An arginine juts from a helix of the antibiotic biosynthesis monooxygenase of Leptospira, with a second arginine beside it and an exposed β-strand edge nearby. Together they form the site addressed here by an 87-residue minibinder. All structures and effects described are computed by structure prediction, and none has been measured.

Target sequence: MIVIVSSYKVLEEKIEEFKRVSAEMAKESLETEEGVLRLDVLQGDGDAARFLFIEAYKSEAARKKHLETPQFVSWRRAVPEWFSQGSTSIQYLPIQTDLQK

Starting binder: SILGVSEYEPPPNSEKVIEHVYPAKTEEEAEEKVRKKLEELLAEGYKAENLRVSIVNLYEERPDLYGPNLPAPYEGYVDVYKKIENR

Backbone model:
């Protein structure tokens, strides 16, 4: 199981669009990709332009396949113009989780 | 590019733990962002042996996924590695 936490900061005027596009990508992936165990889209309570994605995949191969999906490609085409900073992705070891192995 | 895709080699006995990504309209923009982040990490005490940089053009890498009108086709990476523990 691969667990990744990604962080994004977006332009103020793009917050609502980023929320919609990211939620649509996450819903499609959770519904159609067996290898996607979690894809949470979170917004900062103290910083509305800050977002956090909690991602879990069955394997590295499942993560690679996710990056090739139509919904991910559509997200990747749209969102970079809305970033005010570079993004960060950090891998985590799952010590305790409710996810399947 | 300062390193280019063909020069990307992970450190031995290591795993990538942090990935900083900089989408950009041009290779020069990606290089500048990568350089600034690399300087920042070195100043914070990260060791150069545990860092790798690269710049890719997504349209060139995956023309089957991305068309010629990709608005930010470049991605600059600054990757942080950790030695695999032998316990």
């Amino acid at each position: 199981m691969i667990v990744i936490v990604s962080s994004y900061k977006v332009l103020e005027e793009k917050i609502e669009e980023f929320k919609r596009v990211s939620a649509e990508m996450a819903k499609e992936s959770l519904e159609t990709e067996e290898g996607v165990l979690r894809l949470d889209v979170l917004q900062g309570d103290g910083d509305a332009a800050r977002f956090l994605f909690i991602e879990a995949y069955k394997s590295e191969a499942a993560r690679k396949k996710h990056l090739e999906t139509p919904q991910f490609v559509s997200w990747r085409r749209a969102v970079p113009e809305w970033f005010s900073q570079g993004s960060t992705s950090i891998q985590y070891l799952p010590i305790q989780t409710d996810l399947q192995k | 590019s300062i390193l280019g895709v063909s020069e990307y080699e992970p450190p031995p006995n290591s795993e990538k733990v942090i990935e900083h990504v900089y989408p950009a309209k041009t290779e020069e923009e990606a290089e500048e962002k990568v350089r600034k982040k690399l300087e920042e990490l070195l100043a914070e005490g990260y060791k150069a042996e545990n860092l790798r940089v690269s710049i890719v053009n997504l349209y060139e890498e995956r023309p089957d996924l991305y068309g010629p009108n990709l608005p930010a086709p470049y991605e600059g990476y600054v990757d942080v590695y950790k030695k695999i523990e032998n316990r």

The arginine is the target's Arg76. Binder Leu58 and Tyr66 rest against it, the backbone of Ala72 hydrogen-bonds to it, and Glu75 forms a salt bridge with it. Along the strand edge, binder Glu19 and Val21 pair backbone to backbone with target Ser89 and Ser87. Each trial is compared with the parent sequence, the best design up to that point, which changes only when a variant improves on it.

With Leu70→Glu, the binder is predicted to hold about as tightly as the parent sequence. Leu70, in a binder loop, lies against target Arg77, and the glutamate forms a salt bridge with that residue. Binder Pro71 and Ala72 also settle against target Arg77 and Pro80, respectively. Arginine offers both a hydrocarbon stem and a charged tip, so either partner may serve.

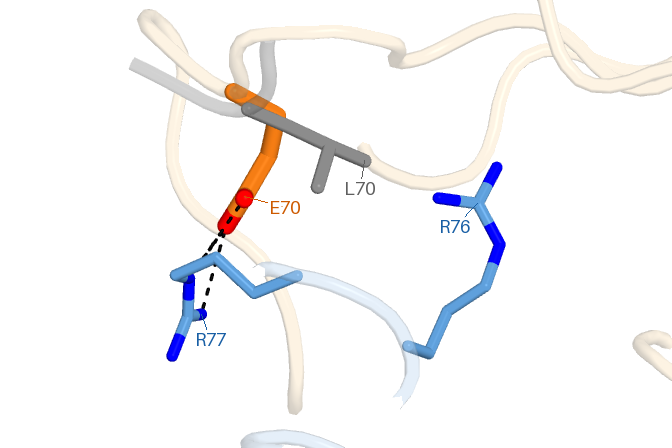
Leu70→Glu beside target Arg76 and Arg77, with the old side chain gray, the new one orange and target residues blue. Only one of the repeated predictions is pictured each time, with dashes for its possible hydrogen bonds; the text goes by what most predictions agree on, which may be fewer bonds.

Consider Glu19→Tyr + Tyr66→Asp, which is predicted to weaken binding greatly. No reliable bound structure emerges. In the parent sequence, binder Glu19 pairs with target Ser89 through its backbone, while the loop residue Tyr66 covers target Val73, Arg76 and Arg77. A short, charged aspartate could hardly replace that broad ring, but either edit may be responsible.

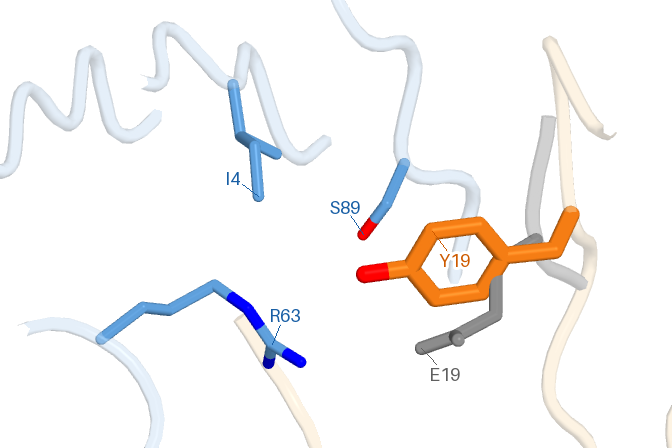
Glu19→Tyr with target Ile4, Arg63 and Ser89.

Following Leu65→Arg, predicted binding falls sharply. The leucine, in a binder loop, sits against target Glu68; with arginine, the complex can no longer be modelled with confidence. An opposite charge near a glutamate looks attractive on paper, yet the result suggests that a compact, nonpolar side chain suits this position better.

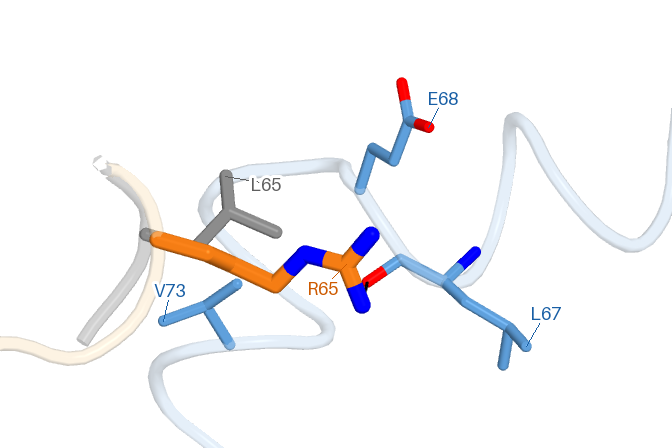
Leu65→Arg with target Leu67, Glu68 and Val73.

The expected outcome of His20→Lys + Pro23→Trp is no real change in binding. On the binder's first strand, lysine hydrogen-bonds to target Thr88, where histidine made a packing contact. Tryptophan keeps the proline's contacts with target Pro80 and Phe83 and extends to Ser87. There is evidently room for a large ring, but the pair earns nothing overall.

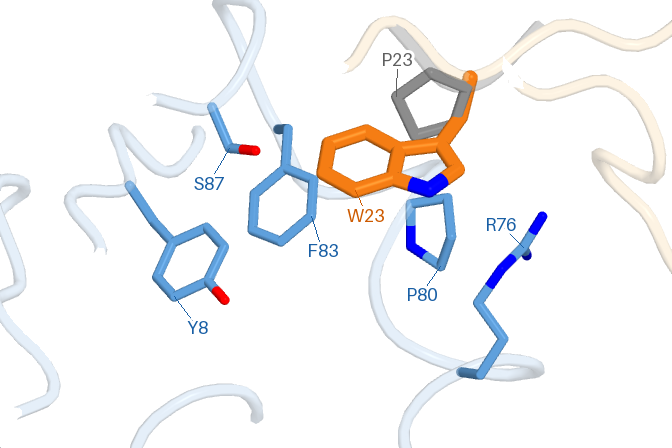
Pro23→Trp with target Tyr8, Arg76, Pro80, Phe83 and Ser87.

Leu65→Lys gives a binder predicted to be looser than the parent sequence. Where leucine lay against target Glu68, lysine hydrogen-bonds to that residue's backbone and touches target Val73. Binder Glu19 also gains a salt bridge with target Arg63. The new contacts do not explain the loss; as with arginine, a charged group may be costly to shield from water here.

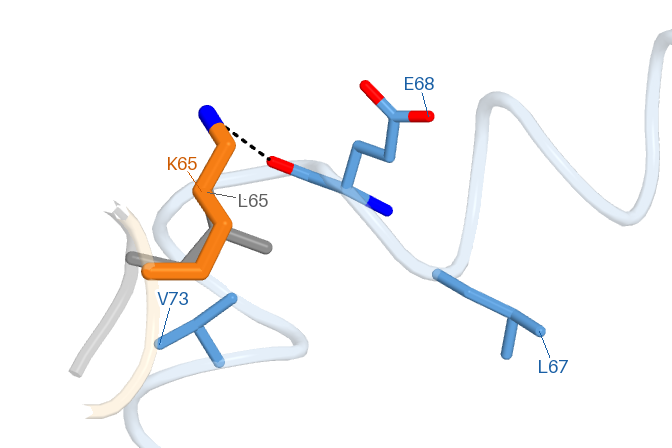
Leu65→Lys with target Leu67, Glu68 and Val73.

Consider Leu65→Thr + Pro71→Asp, for which the prediction is much weaker binding. The binder finds no dependable placement. Threonine is shorter and more polar than the leucine that met target Glu68. Binder Pro71 only grazed target Arg77 and Glu81, but its ring may have stiffened the loop. The two effects cannot be separated.

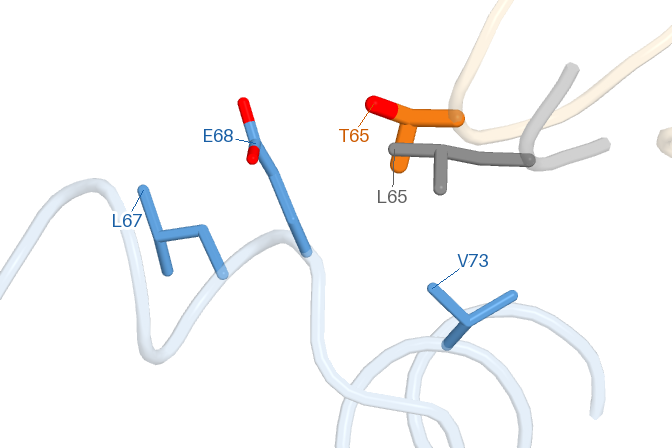
Leu65→Thr with target Leu67, Glu68 and Val73.

Following Ile2→Glu + Ala72→Val, predicted binding is enhanced. Binder Ala72 contributed a backbone hydrogen bond to target Arg76, whereas the larger valine nestles against target Pro80 and Glu81. Near the binder's N-terminus, Ile2 had no lasting contact, and its replacement lies close to the like charge of target Glu60. The added nonpolar packing is the more plausible benefit, although neither edit is tested alone. Both enter the parent sequence.

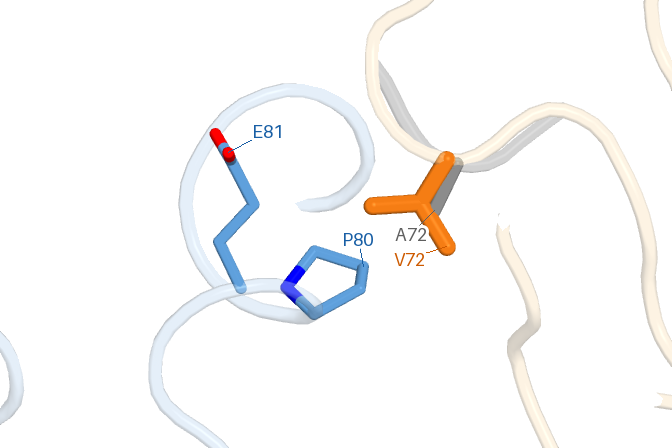
Ala72→Val with target Pro80 and Glu81.

The outcome of Glu19→Ser is essentially unchanged binding in the prediction. Serine preserves the binder's backbone pairing with target Ser89, and backbone hydrogen bonds appear from binder Val21 to target Ser87 and from binder Asn69 to target Arg77. Strands pair through main-chain atoms, which probably explains why the glutamate side chain is dispensable.

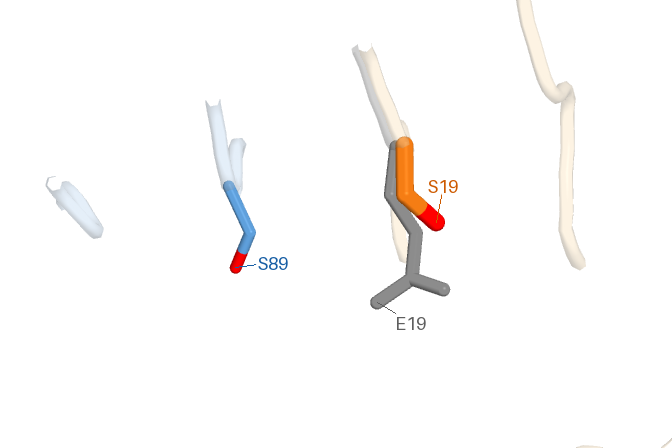
Glu19→Ser with target Ser89.

Asn69→Tyr + Val72→Arg leaves predicted affinity on par with the parent sequence. Binder residue 69, formerly at the fringe of target Arg77, now makes a backbone hydrogen bond to it, as does binder Tyr66. Binder Tyr77 hydrogen-bonds to target Arg76, while binder Glu75 stops packing there. The new arginine retains valine's contacts with target Pro80 and Glu81, suggesting that its hydrocarbon stem can do similar work.

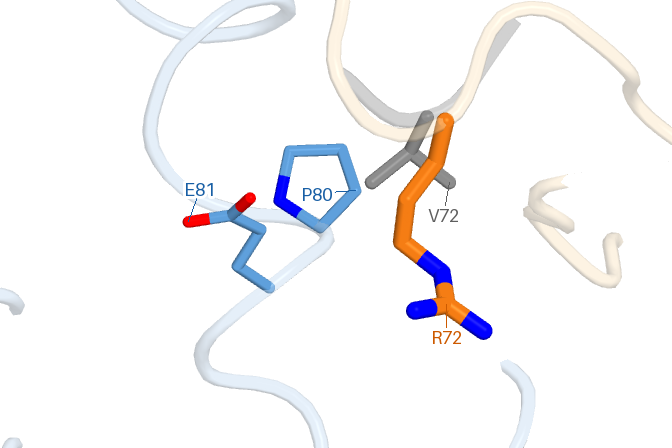
Val72→Arg with target Pro80 and Glu81.

Consider Arg62→Glu, which is expected to worsen binding. Arg62, in a binder loop, leans on target Glu68 and forms a salt bridge with it. The glutamate makes no persistent contact with the target. Reversing the charge removes an attraction and probably adds a repulsion.

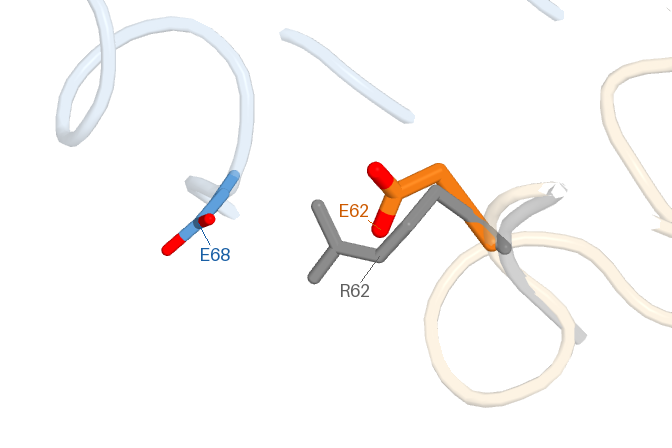
Arg62→Glu with target Glu68.

Following Pro23→Ser + Arg62→His, predicted binding is about the same. The binder's serine still touches target Pro80 but loses Phe83, and histidine gives up the salt bridge and packing with target Glu68. The contacts do not explain this tolerance. Unless serine somehow compensates, the bridge is not essential, and the preceding loss may owe more to introducing a negative charge.

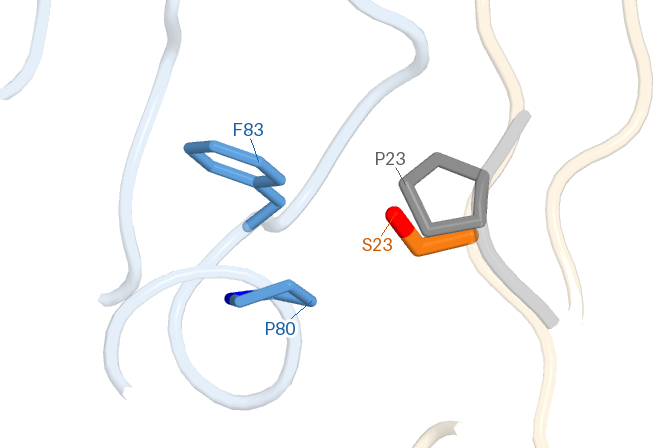
Pro23→Ser with target Pro80 and Phe83.

The computed outcome of Arg62→Glu + Leu65→Glu is a loss of binding. Binder residue 62 again disengages from target Glu68. Leu65, which in the current parent sequence touches target Glu68 and Val73, gives way to a glutamate with a backbone hydrogen bond to target Arg77. Binder Leu58 loses its packing on target Arg76, and Tyr66 its packing on both Val73 and Arg76, although binder Tyr77 gains a hydrogen bond to Arg76. The loop appears to shift, but Arg62→Glu is harmful alone, so the share due to Leu65→Glu is uncertain.

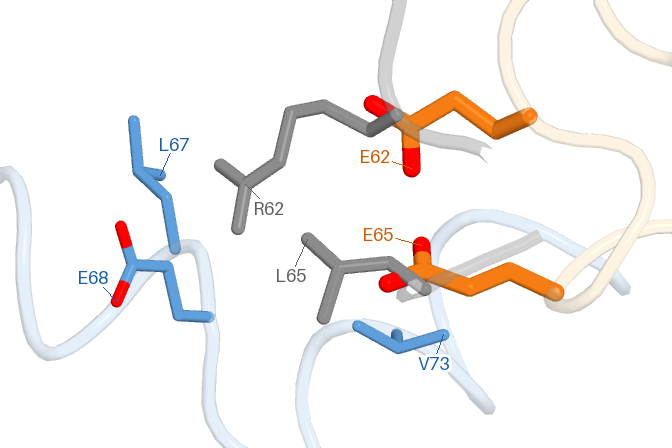
Leu65→Glu and Arg62→Glu with target Leu67, Glu68 and Val73.

With Glu75→Leu, the binder is modelled as roughly equal in affinity to the parent sequence. Glu75, on the binder's third strand, lies against target Arg76 and pairs with its charge; leucine scarcely reaches it. This salt bridge seems to contribute little, perhaps because water competes well for both charges.

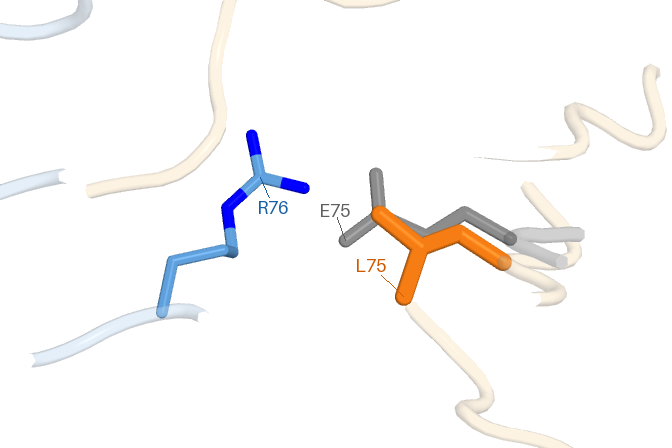
Glu75→Leu with target Arg76.

Consider Leu3→Lys + Leu58→Phe, which is predicted to loosen binding. In the parent sequence, binder Leu3 touches the hydrophobic target residues Leu67 and Phe72, and binder Leu58 touches target Arg76. Lysine leaves the surface, and phenylalanine only brushes the arginine despite its size. New backbone hydrogen bonds from binder Tyr66 and Asn69 to target Arg77 do not make up the difference. Lost packing at either leucine could be the cause.

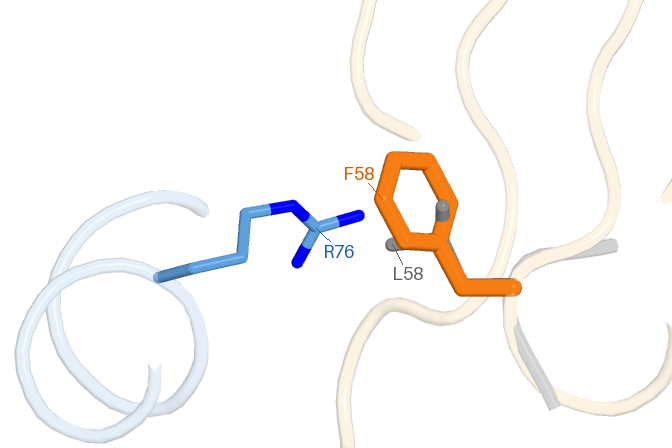
Leu58→Phe with target Arg76.

Following Ile18→Leu, expected binding is unaltered. On the binder's first strand, leucine keeps the contact with target Ile90 and adds one with Thr88, while binder Asn69 gains a backbone hydrogen bond to target Arg77. The two isomers probably cover this nonpolar spot about equally well.

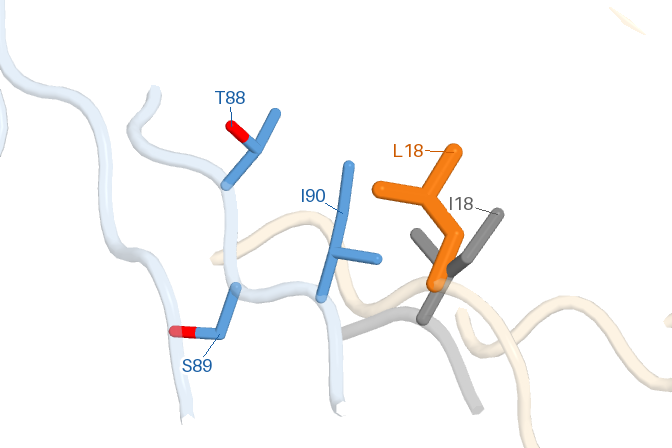
Ile18→Leu with target Thr88, Ser89 and Ile90.

The predicted outcome of Val21→Ser is a gain in binding. Both residues pair with target Ser87 through the binder's backbone, but serine adds a further hydrogen bond to it. Binder Glu75 meanwhile loses its packing against target Arg76. A small hydroxyl-bearing side chain plausibly suits this polar neighbor better than valine's methyl groups. The edit joins the parent sequence.

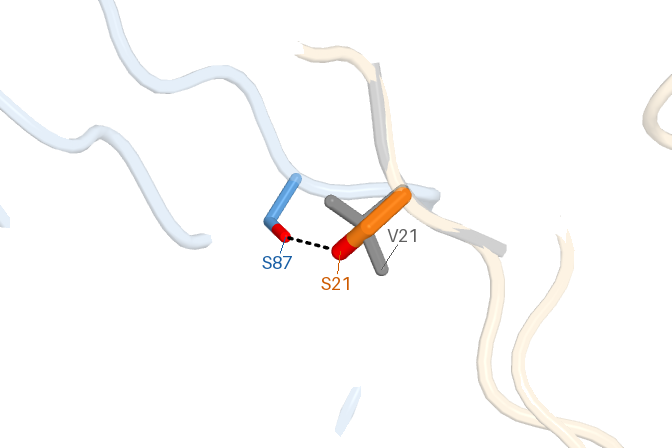
Val21→Ser with target Ser87.

Tyr59→Ser yields a binder predicted to be tighter than the parent sequence. Neither side chain at this binder loop position keeps contact with the target, so the contacts offer no explanation. An indirect effect on the loop carrying Leu58 and Arg62 is possible. The edit is carried forward.

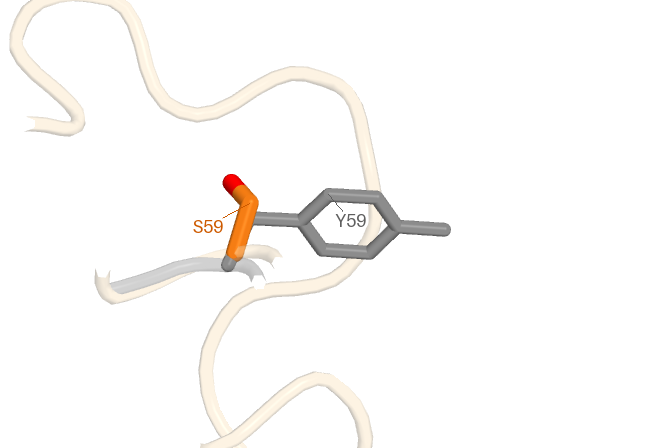
Tyr59→Ser, with no target residue near enough to be drawn.

Consider Arg62→Asp, which is computed to reduce binding. The binder loses its salt bridge and packing with target Glu68, and aspartate finds no other stable partner. Both acidic replacements thus do harm, whereas the histidine-containing variant is tolerated, a pattern consistent with repulsion from Glu68.

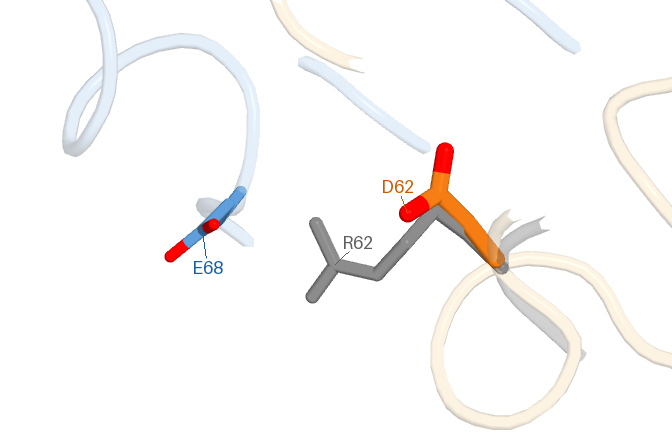
Arg62→Asp with target Glu68.

The best design overall carries Ile2→Glu + Val21→Ser + Tyr59→Ser + Ala72→Val. It is predicted to bind far better than the starting binder, and its interface is modelled with confidence.

Final binder: SELGVSEYEPPPNSEKVIEHSYPAKTEEEAEEKVRKKLEELLAEGYKAENLRVSIVNLSEERPDLYGPNLPVPYEGYVDVYKKIENR

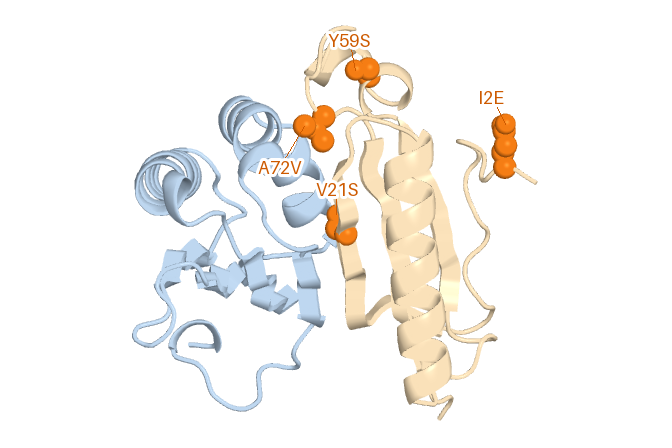
The whole final complex, with the target pale blue, the binder pale orange and side chains that differ from the start as orange spheres.

The predictions favor a binder that pairs with the target's exposed strand and spreads a loop over the adjoining helical surface. In the final model, binder Val17, Glu19 and Ser21 pair through their backbones with target Gln91, Ser89 and Ser87. Along this strand, binder position 18 accepts isoleucine or leucine against target Ile90, and positions 19, 20 and 23 allow some variety. Position 21 prefers serine to valine, although the extra hydrogen bond is not evident in the final model.

On the helical surface, the predictions favor keeping binder Leu65 against target Glu68 and Val73, Tyr66 across target Val73 and Arg76, and Leu58 beside Arg76. The evidence is firmest for Leu65, since the other two are changed only in combination. Binder position 72 appears to want enough hydrocarbon to reach target Pro80 and Glu81, and position 59 does better with serine than tyrosine. Binder Lys25 and Glu75 form salt bridges with target Glu81 and Arg76 in the final model, but the trials suggest that adding or removing a single bridge need not change predicted affinity. What the predictions most clearly disfavor is an acidic side chain at binder position 62, facing target Glu68, or a charged one in place of binder Leu65.